Student: The starting design is a 66-residue minibinder against a cyclase/dehydrase-like protein from Cyanophyceae.

Target: MSQELEALAELAELEQLEPAGEPTLEPGVSVERLNRWERRIQAEILIPHPVAPVWQVLTDYEALADFIPNLAVSRRLAHPEAKIRLEQVGTQPLLKINFRARVVVDIEEIYPQQIHFTCVAGDFSRFDGAWHLHPEATATRLSYAVHLRPRANLPVRWIEGRITRGIQVNLLAIRQRVGQLMVP

Starting binder: QDDIDAFLAYVALWKEADDETKRRLNRRKRAYARENGIDLDADEEFTESEHKALLRFARMALKRLQ

Co-folded model of the target and the binder:
């Protein structure tokens, strides 16, 4: 079996994290290939809950690792100006290795609609983007956008699929976590 | 050998290398690309042949880092 088929099989296994009875409503994802090194990725999901609990889940930064799959570390770091600095480490179990990706971001909150992040250290020379929370009646449309460039300067095409699948899985996990908070 | 696994293993080891080793590996990558007719400074997506050549580089570099 070719290496590409093995990678696709592993990605398909990650897609089976959703319960079998759930609808086929996957989070929408789009990828813009800016050049051989950089991607802009956008995704969104409808969460059937108001903005406030969604904001609470997203801004409880150190709890993110409790429920987001493949997020091993989400830890607030000291910042000289008392701003929000967050270290995150993601892992991906692969057939032969446990791949780790680390990012340190500075966060700016524009309550209750926007969370902006800019990378300052880690495995990406660019990892900048935002969460946007758009109220829609009693629901929230949550969107995520990131502009990324891996520091290793190897073709990003080989990890693009893993990144996009991970974003989709993370959005589903966020929706599930918000729903858990709303259950009396 | 799975070329995607070799690529990811190379990246994992590159991440743990000191700055001098990282620069040396980047220089070797550029030399390898030149030998294989790959312009790393172009903006266009790599062709399939270019992707395979860069994966071969990652495999070779991984062996040298052992």
């Amino acid at each position: 079996m070719s290496q590409e088929l093995e990678a696709l099989a592993e990605l398909a296994e990650l897609e089976q994290l959703e319960p079998a009875g759930e609808p086929t409503l996957e989070p929408g994802v789009s990828v813009e290939r800016l050049n051989r090194w950089e991607r802009r990725i956008q995704a969104e999901i409808l969460i059937p809950h108001p903005v406030a609990p969604v904001w609470q889940v997203l801004t409880d930064y150190e709890a993110l690792a409790d429920f987001i799959p493949n997020l091993a570390v989400s830890r607030r770091l000291a910042h000289p100006e008392a701003k929000i600095r967050l270290e995150q480490v993601g892992t991906q179990p692969l057939l032969k290795i446990n791949f780790r990706a680390r990012v340190v971001v500075d966060i700016e909150e524009i309550y209750p609609q926007q969370i902006h992040f800019t990378c300052v250290a880690g495995d990406f020379s660019r990892f900048d983007g935002a969460w946007h929370l758009h109220p829609e009646a009693t629901a929230t449309r949550l969107s995520y956008a990131v502009h990324l460039r891996p520091r290793a300067n190897l073709p990003v095409r080989w990890i693009e699929g893993r990144i996009t699948r991970g974003i989709q899985v993370n959005l589903l996990a966020i929706r599930q976590r918000v729903g858990q908070l709303m259950v009396p | 050998q799975d070329d995607i696994d070799a690529f990811l293993a190379y990246v994992a080891l590159w991440k743990e290398a000191d700055d001098e080793t990282k620069r040396r590996l980047n220089r070797r990558k550029r030399a390898y690309a030149r030998e294989n007719g790959i312009d790393l400074d172009a903006d266009e997506e790599f062709t399939e042949s270019e992707h395979k050549a860069l994966l071969r580089f990652a495999r070779m570099a991984l062996k040298r880092l052992q």

How does it sit?

Tutor: It has no reliable placement on the target. All structures and binding effects here are predictions from modelled interfaces, not measurements.

Student: In the first round, is editing the binder with Val11Lys/Lys29Gln likely to strengthen binding?

Tutor: No, it probably weakens it. Helix 1 gains a positive charge and helix 2 loses one, but neither design docks convincingly, so contacts cannot explain the drop. The starting design stays.

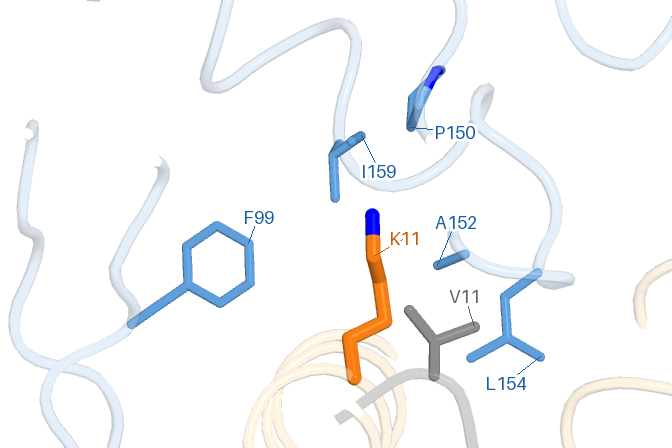
Val11Lys near target Phe99, Ala152 and Leu154, with the old side chain gray, the new one orange and target residues blue. In every panel, a dashed line is a polar contact in that particular model; only those that persist from model to model count as bonds in the text.

Student: Good or bad for binding: Ala12Gln/Phe46Leu?

Tutor: Good, by prediction, and a defined pose appears. Gln12 in helix 1 lies against target Ile97, Phe99 and Arg100, hydrogen-bonding to the Arg100 backbone as an alanine side chain cannot. The binder's loop residue Leu46 rests on target Arg36 and Pro155. Either edit could be responsible, and both carry forward.

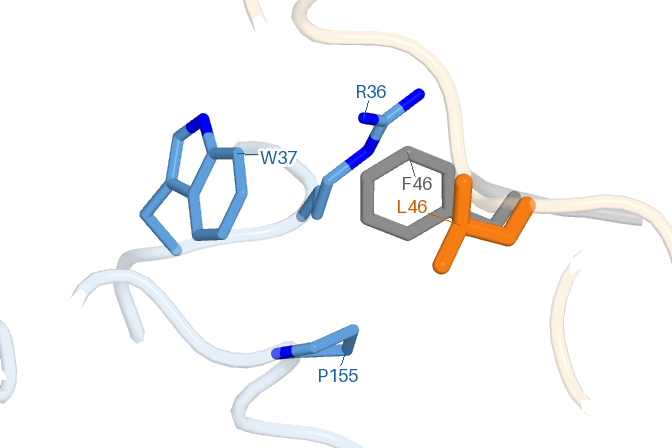
Phe46Leu beside target Arg36, Trp37 and Pro155.

Student: Does Ile4Val/Leu8Ala/Glu44Asp improve affinity over that design?

Tutor: No, predicted affinity drops, and the pose becomes uncertain. In helix 1, Leu8 nestles against target Leu94, Phe99 and Ile159, while Ile4 grazes target Trp158. In the loop, Glu44's backbone bonds to target Arg36. Shorter side chains plausibly sacrifice hydrophobic packing. Losing edits are always discarded.

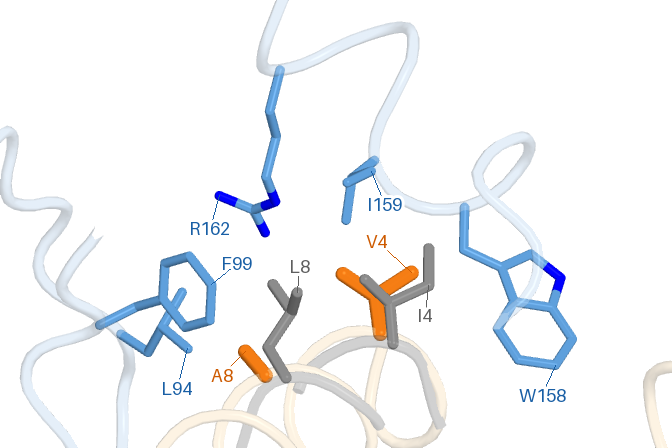
Leu8Ala and Ile4Val laid onto the earlier pose, near target Leu94, Phe99, Trp158 and Ile159.

Student: Does Asp5Tyr/Asp43Thr impair binding?

Tutor: Yes, modelled binding is impaired, with no dependable pose. Asp5 in helix 1 forms a salt bridge with target Arg162, which tyrosine cannot replace. Loop residue Asp43 touches target Asn35 and pairs backbones with target Arg36, so either edit may contribute.

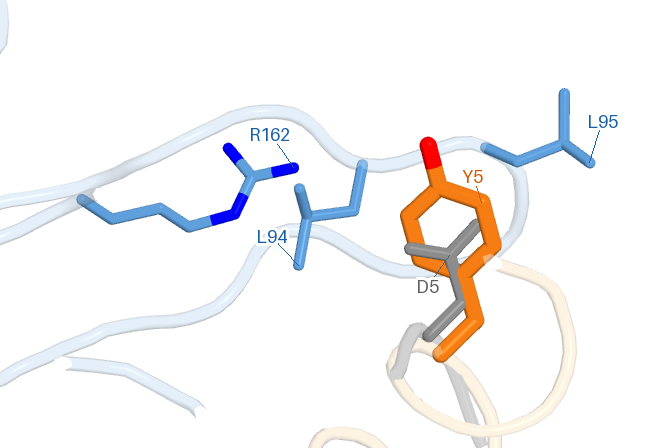
Asp5Tyr near target Leu94, Leu95 and Arg162.

Student: Suppose Asp5Leu/Ala42Gly were present. Would this be a poorer binder?

Tutor: Yes, a poorer one is expected, again without a settled placement. Leucine also removes the charge facing target Arg162. Ala42 only brushes target Arg36 and Trp37, but glycine might loosen the binder's loop.

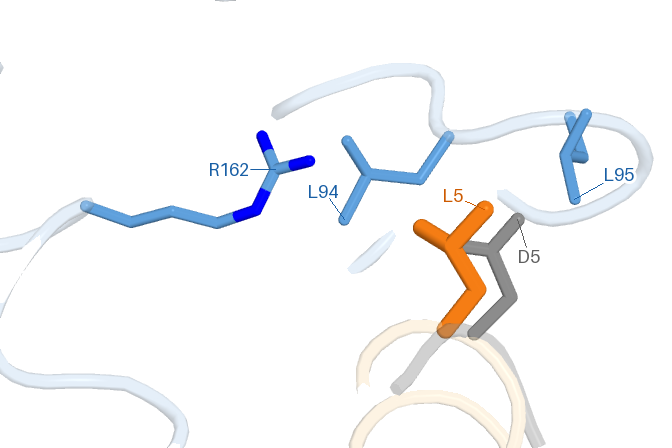
Asp5Leu near target Leu94, Leu95 and Arg162.

Student: Should Ala9Gly/Lys15Glu be considered a gain-of-binding variant?

Tutor: No, it is predicted to lose binding heavily, and its pose is unresolved. Lys15 bonds to the backbone of target Arg100 and forms a salt bridge with target Asp123, which glutamate would probably repel. Glycine removes the methyl group touching target Ile97 and may destabilize helix 1.

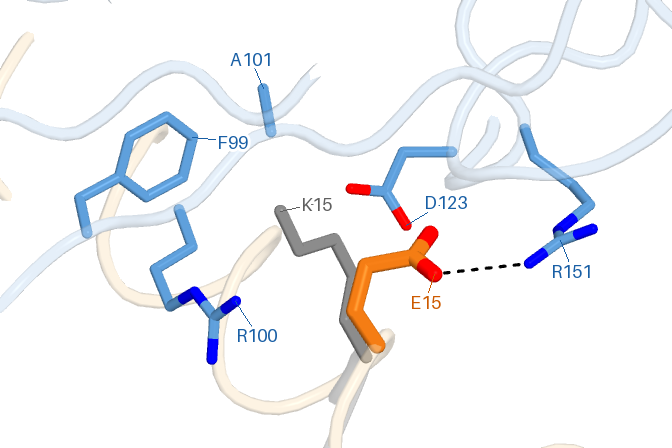
Lys15Glu near target Arg100, Asp123 and Arg151.

Student: Is Phe7Lys/Leu46Ala likely to strengthen binding?

Tutor: No, it probably weakens it, leaving no clear docking. Phe7 in helix 1 covers target Leu154 and Trp158, a greasy surface that seems ill suited to lysine. Alanine also offers less than Leu46 to target Arg36 and Pro155.

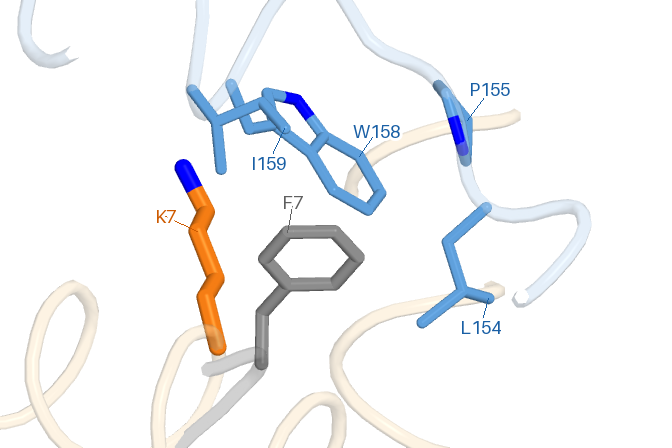
Phe7Lys laid onto the earlier pose, near target Leu154 and Trp158.

Student: Good or bad for binding: Phe7Tyr/Lys29Gln/Ala42Asp?

Tutor: Good, as computed, making it the best design so far. Tyr7 keeps the aromatic packing, extends it to target Pro155 and Ile159, and hydrogen-bonds to the backbone of target Leu154 and Pro155. Positions 29 and 42 go from glancing contact to hydrogen bonds: Gln29 to the backbone of target Asn153, and Asp42 through its own backbone to target Arg36. These may jointly outweigh losing Asp5's salt bridge.

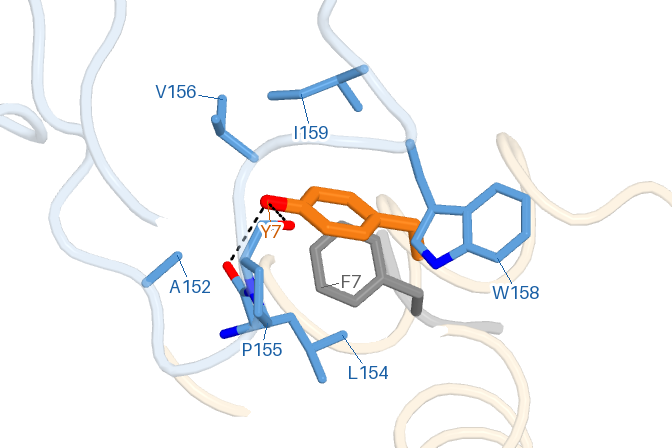
Phe7Tyr beside target Leu154, Pro155, Trp158 and Ile159.

Student: Can you tell me whether Leu8Arg/Asn26Thr/Glu45Asp improves affinity?

Tutor: Predicted affinity drops sharply, and no trustworthy pose remains. Arginine puts a charge where Leu8 meets target Leu94, Phe99 and Ile159, probably a costly burial. The other edits may disrupt Asn26's hydrogen bond from helix 2 to target Asn153, and Glu45's salt bridge from the loop to target Arg39.

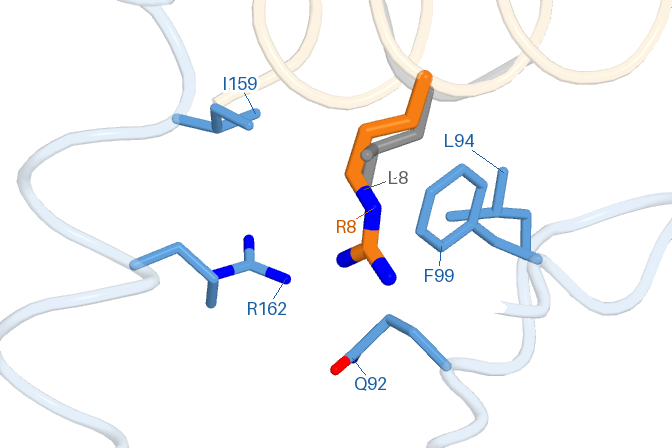
Leu8Arg laid onto the earlier pose, near target Leu94, Phe99 and Ile159.

Student: Does Tyr10Val/Leu54Phe impair binding?

Tutor: Yes, predicted binding suffers. Tyr10 in helix 1 bonds to target Asn153 and leans on target Leu154, whereas the smaller valine makes no lasting contact. In helix 3, position 54 moves from target Pro155 to Trp158. That and new contacts elsewhere apparently fail to compensate.

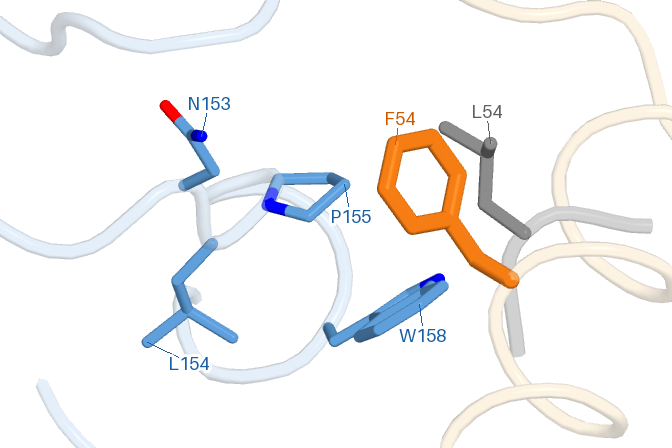
Leu54Phe near target Pro155 and Trp158.

Student: Suppose the binder carried Asp43Glu/His51Ala. Would it bind more poorly?

Tutor: Yes, according to the prediction. Glu43 keeps the backbone pairing with target Arg36 and trades a hydrogen bond to target Trp37 for one to Asn35. In helix 3, Ala51 still meets target Arg157 and Trp158 but loses Pro155, so the missing histidine ring may matter.

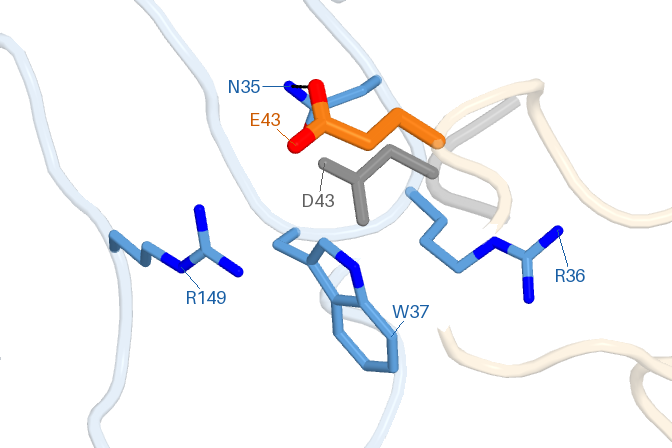
Asp43Glu among target Asn35, Arg36, Trp37 and Arg149.

Student: Does Glu45Ser/Leu55Tyr count as a gain-of-binding variant?

Tutor: No, the computed loss is large. Serine gives up the salt bridge to target Arg39. Tyr55 in helix 3 touches target Trp158 as leucine does, but Tyr7's hydrogen bonds shift, suggesting a wider disturbance.

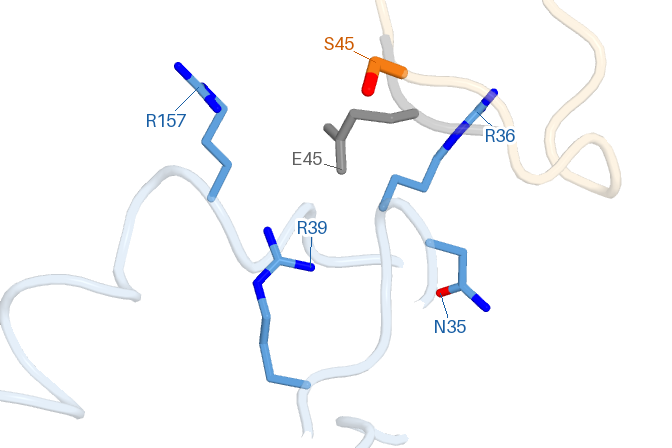
Glu45Ser near target Arg36, Arg39 and Arg157.

Student: Is Ala9Val/Asp43Glu likely to strengthen binding?

Tutor: Yes, likely, and both edits are kept. Where Ala9 now only skims the surface, the larger valine presses on target Leu95 and Ile97. Glu43 again bonds to target Asn35 instead of Trp37, and this time forms a salt bridge with target Arg149, despite the like charge of target Glu38 nearby. Asp43Glu lost alongside His51Ala, so the accompanying edit evidently matters.

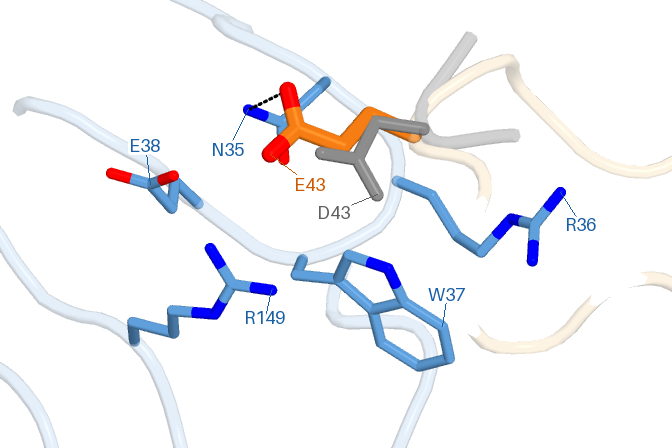
Asp43Glu among target Asn35, Arg36, Glu38 and Arg149.

Student: Good or bad for binding: Gln1Leu/Leu55Tyr?

Tutor: Bad, by a wide predicted margin. Leu1 gives the binder's free tip a contact with target Leu95, and position 55 stays on target Trp158, so contacts don't explain it. Both rounds containing Leu55Tyr fall steeply, which casts suspicion on tyrosine without isolating it.

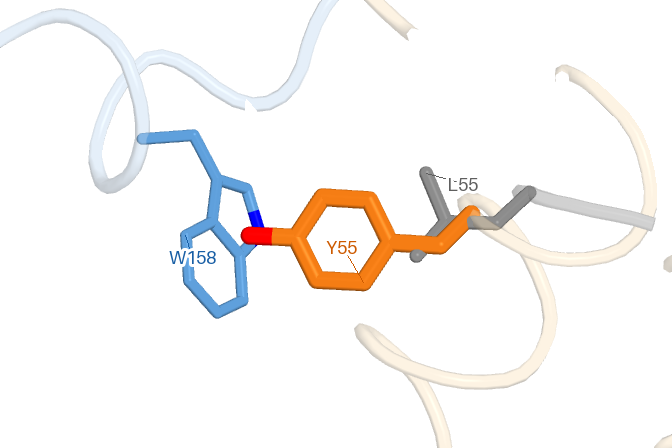
Leu55Tyr beside target Trp158.

Student: Would Glu44Tyr/His51Lys improve affinity?

Tutor: No, modelled affinity drops. Position 44 retains its backbone bond to target Arg36. Lys51 keeps target Trp158 but loses histidine's packing and hydrogen bond with target Arg157, perhaps through charge repulsion. The binder's Glu43 also loses its salt bridge.

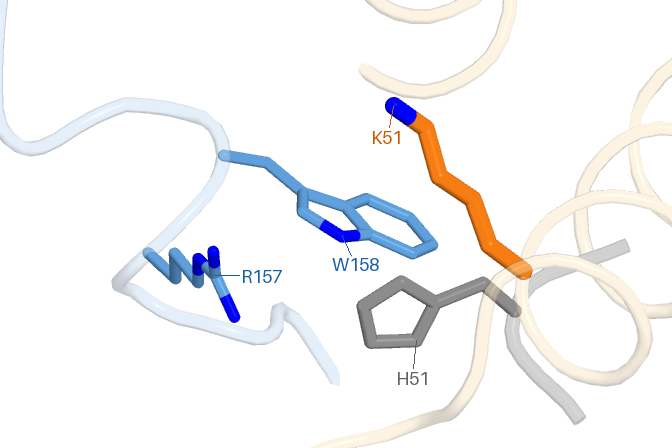
His51Lys beside target Arg157 and Trp158.

Student: Does Leu13Phe/Asp18Pro impair binding?

Tutor: No, it improves predicted binding and becomes the best design so far. Neither position has a stable target contact before or after, so the cause is unclear. Phe13 in helix 1 or Pro18 in the following loop might steady the binder's own fold.

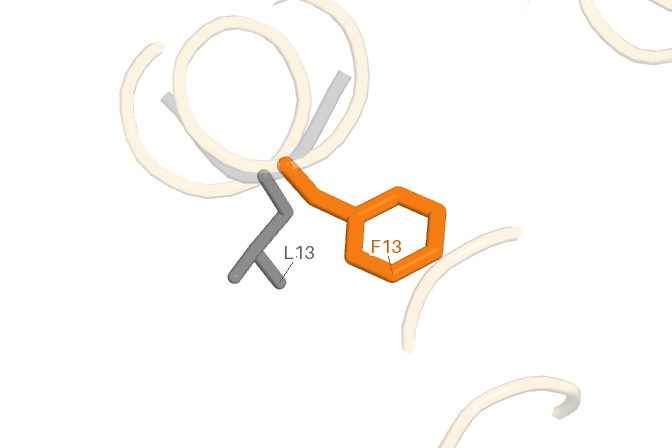
Leu13Phe, with no target residue close enough to draw.

Student: Suppose Val11Ile/Glu44Tyr/Glu45Arg were added. Would the binder be poorer?

Tutor: Yes, it is expected to be much poorer. Ile11 keeps valine's contacts with target Phe99 and Ala152. Tyr44 loses the backbone bond to target Arg36, while position 45, previously in light contact, gains one. Removing two acids and adding arginine near target Arg36 and Arg39 plausibly spoils the charge match.

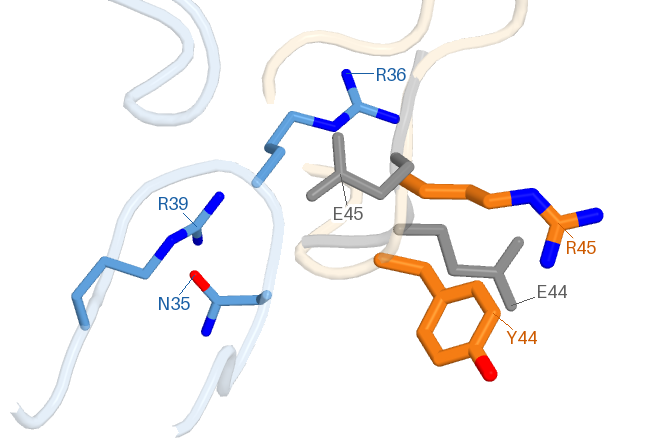
Glu45Arg and Glu44Tyr near target Asn35, Arg36 and Arg39.

Student: Which design is best overall?

Tutor: The one carrying Phe7Tyr/Ala9Val/Ala12Gln/Leu13Phe/Asp18Pro/Lys29Gln/Ala42Asp/Asp43Glu/Phe46Leu. It is predicted to bind far better than the start, with a confidently modelled interface.

Its sequence: QDDIDAYLVYVQFWKEAPDETKRRLNRRQRAYARENGIDLDDEEELTESEHKALLRFARMALKRLQ

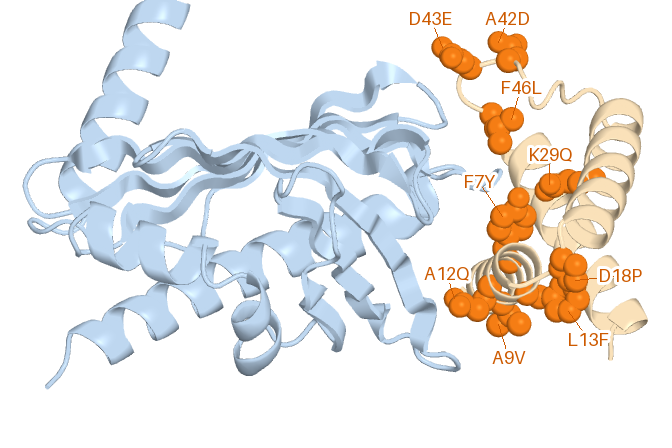
The final complex, with the target pale blue, the binder pale orange and side chains that differ from the start as orange spheres.

Student: What does this target want from a binder?

Tutor: The predictions favor a hydrophobic face on helix 1: an aromatic Tyr7 and aliphatic Ile4, Leu8, Val9 and Val11, covering target Leu94, Ile97, Phe99, Leu154, Trp158 and Ile159. Polar side chains border it, with Gln12 and Lys15 bonding to the backbone of target Arg100, Lys15 pairing with target Asp123, and Gln29 reaching target Asn153.

They also favor an acidic loop at binder positions 42 to 45, whose backbone holds target Arg36 while Glu43 pairs with target Arg149. Beyond it, Leu46 covers target Pro155, His51 bonds to target Arg157, and Leu55 sits on target Trp158.

Because the edits came in groups, the warnings are inferences: avoid positive charge at binder positions 7 and 8, smaller side chains at 8, 10, 46 and 51, hydrophobic replacements for Asp5, charge reversal at 15 or 45, and tyrosine at 55.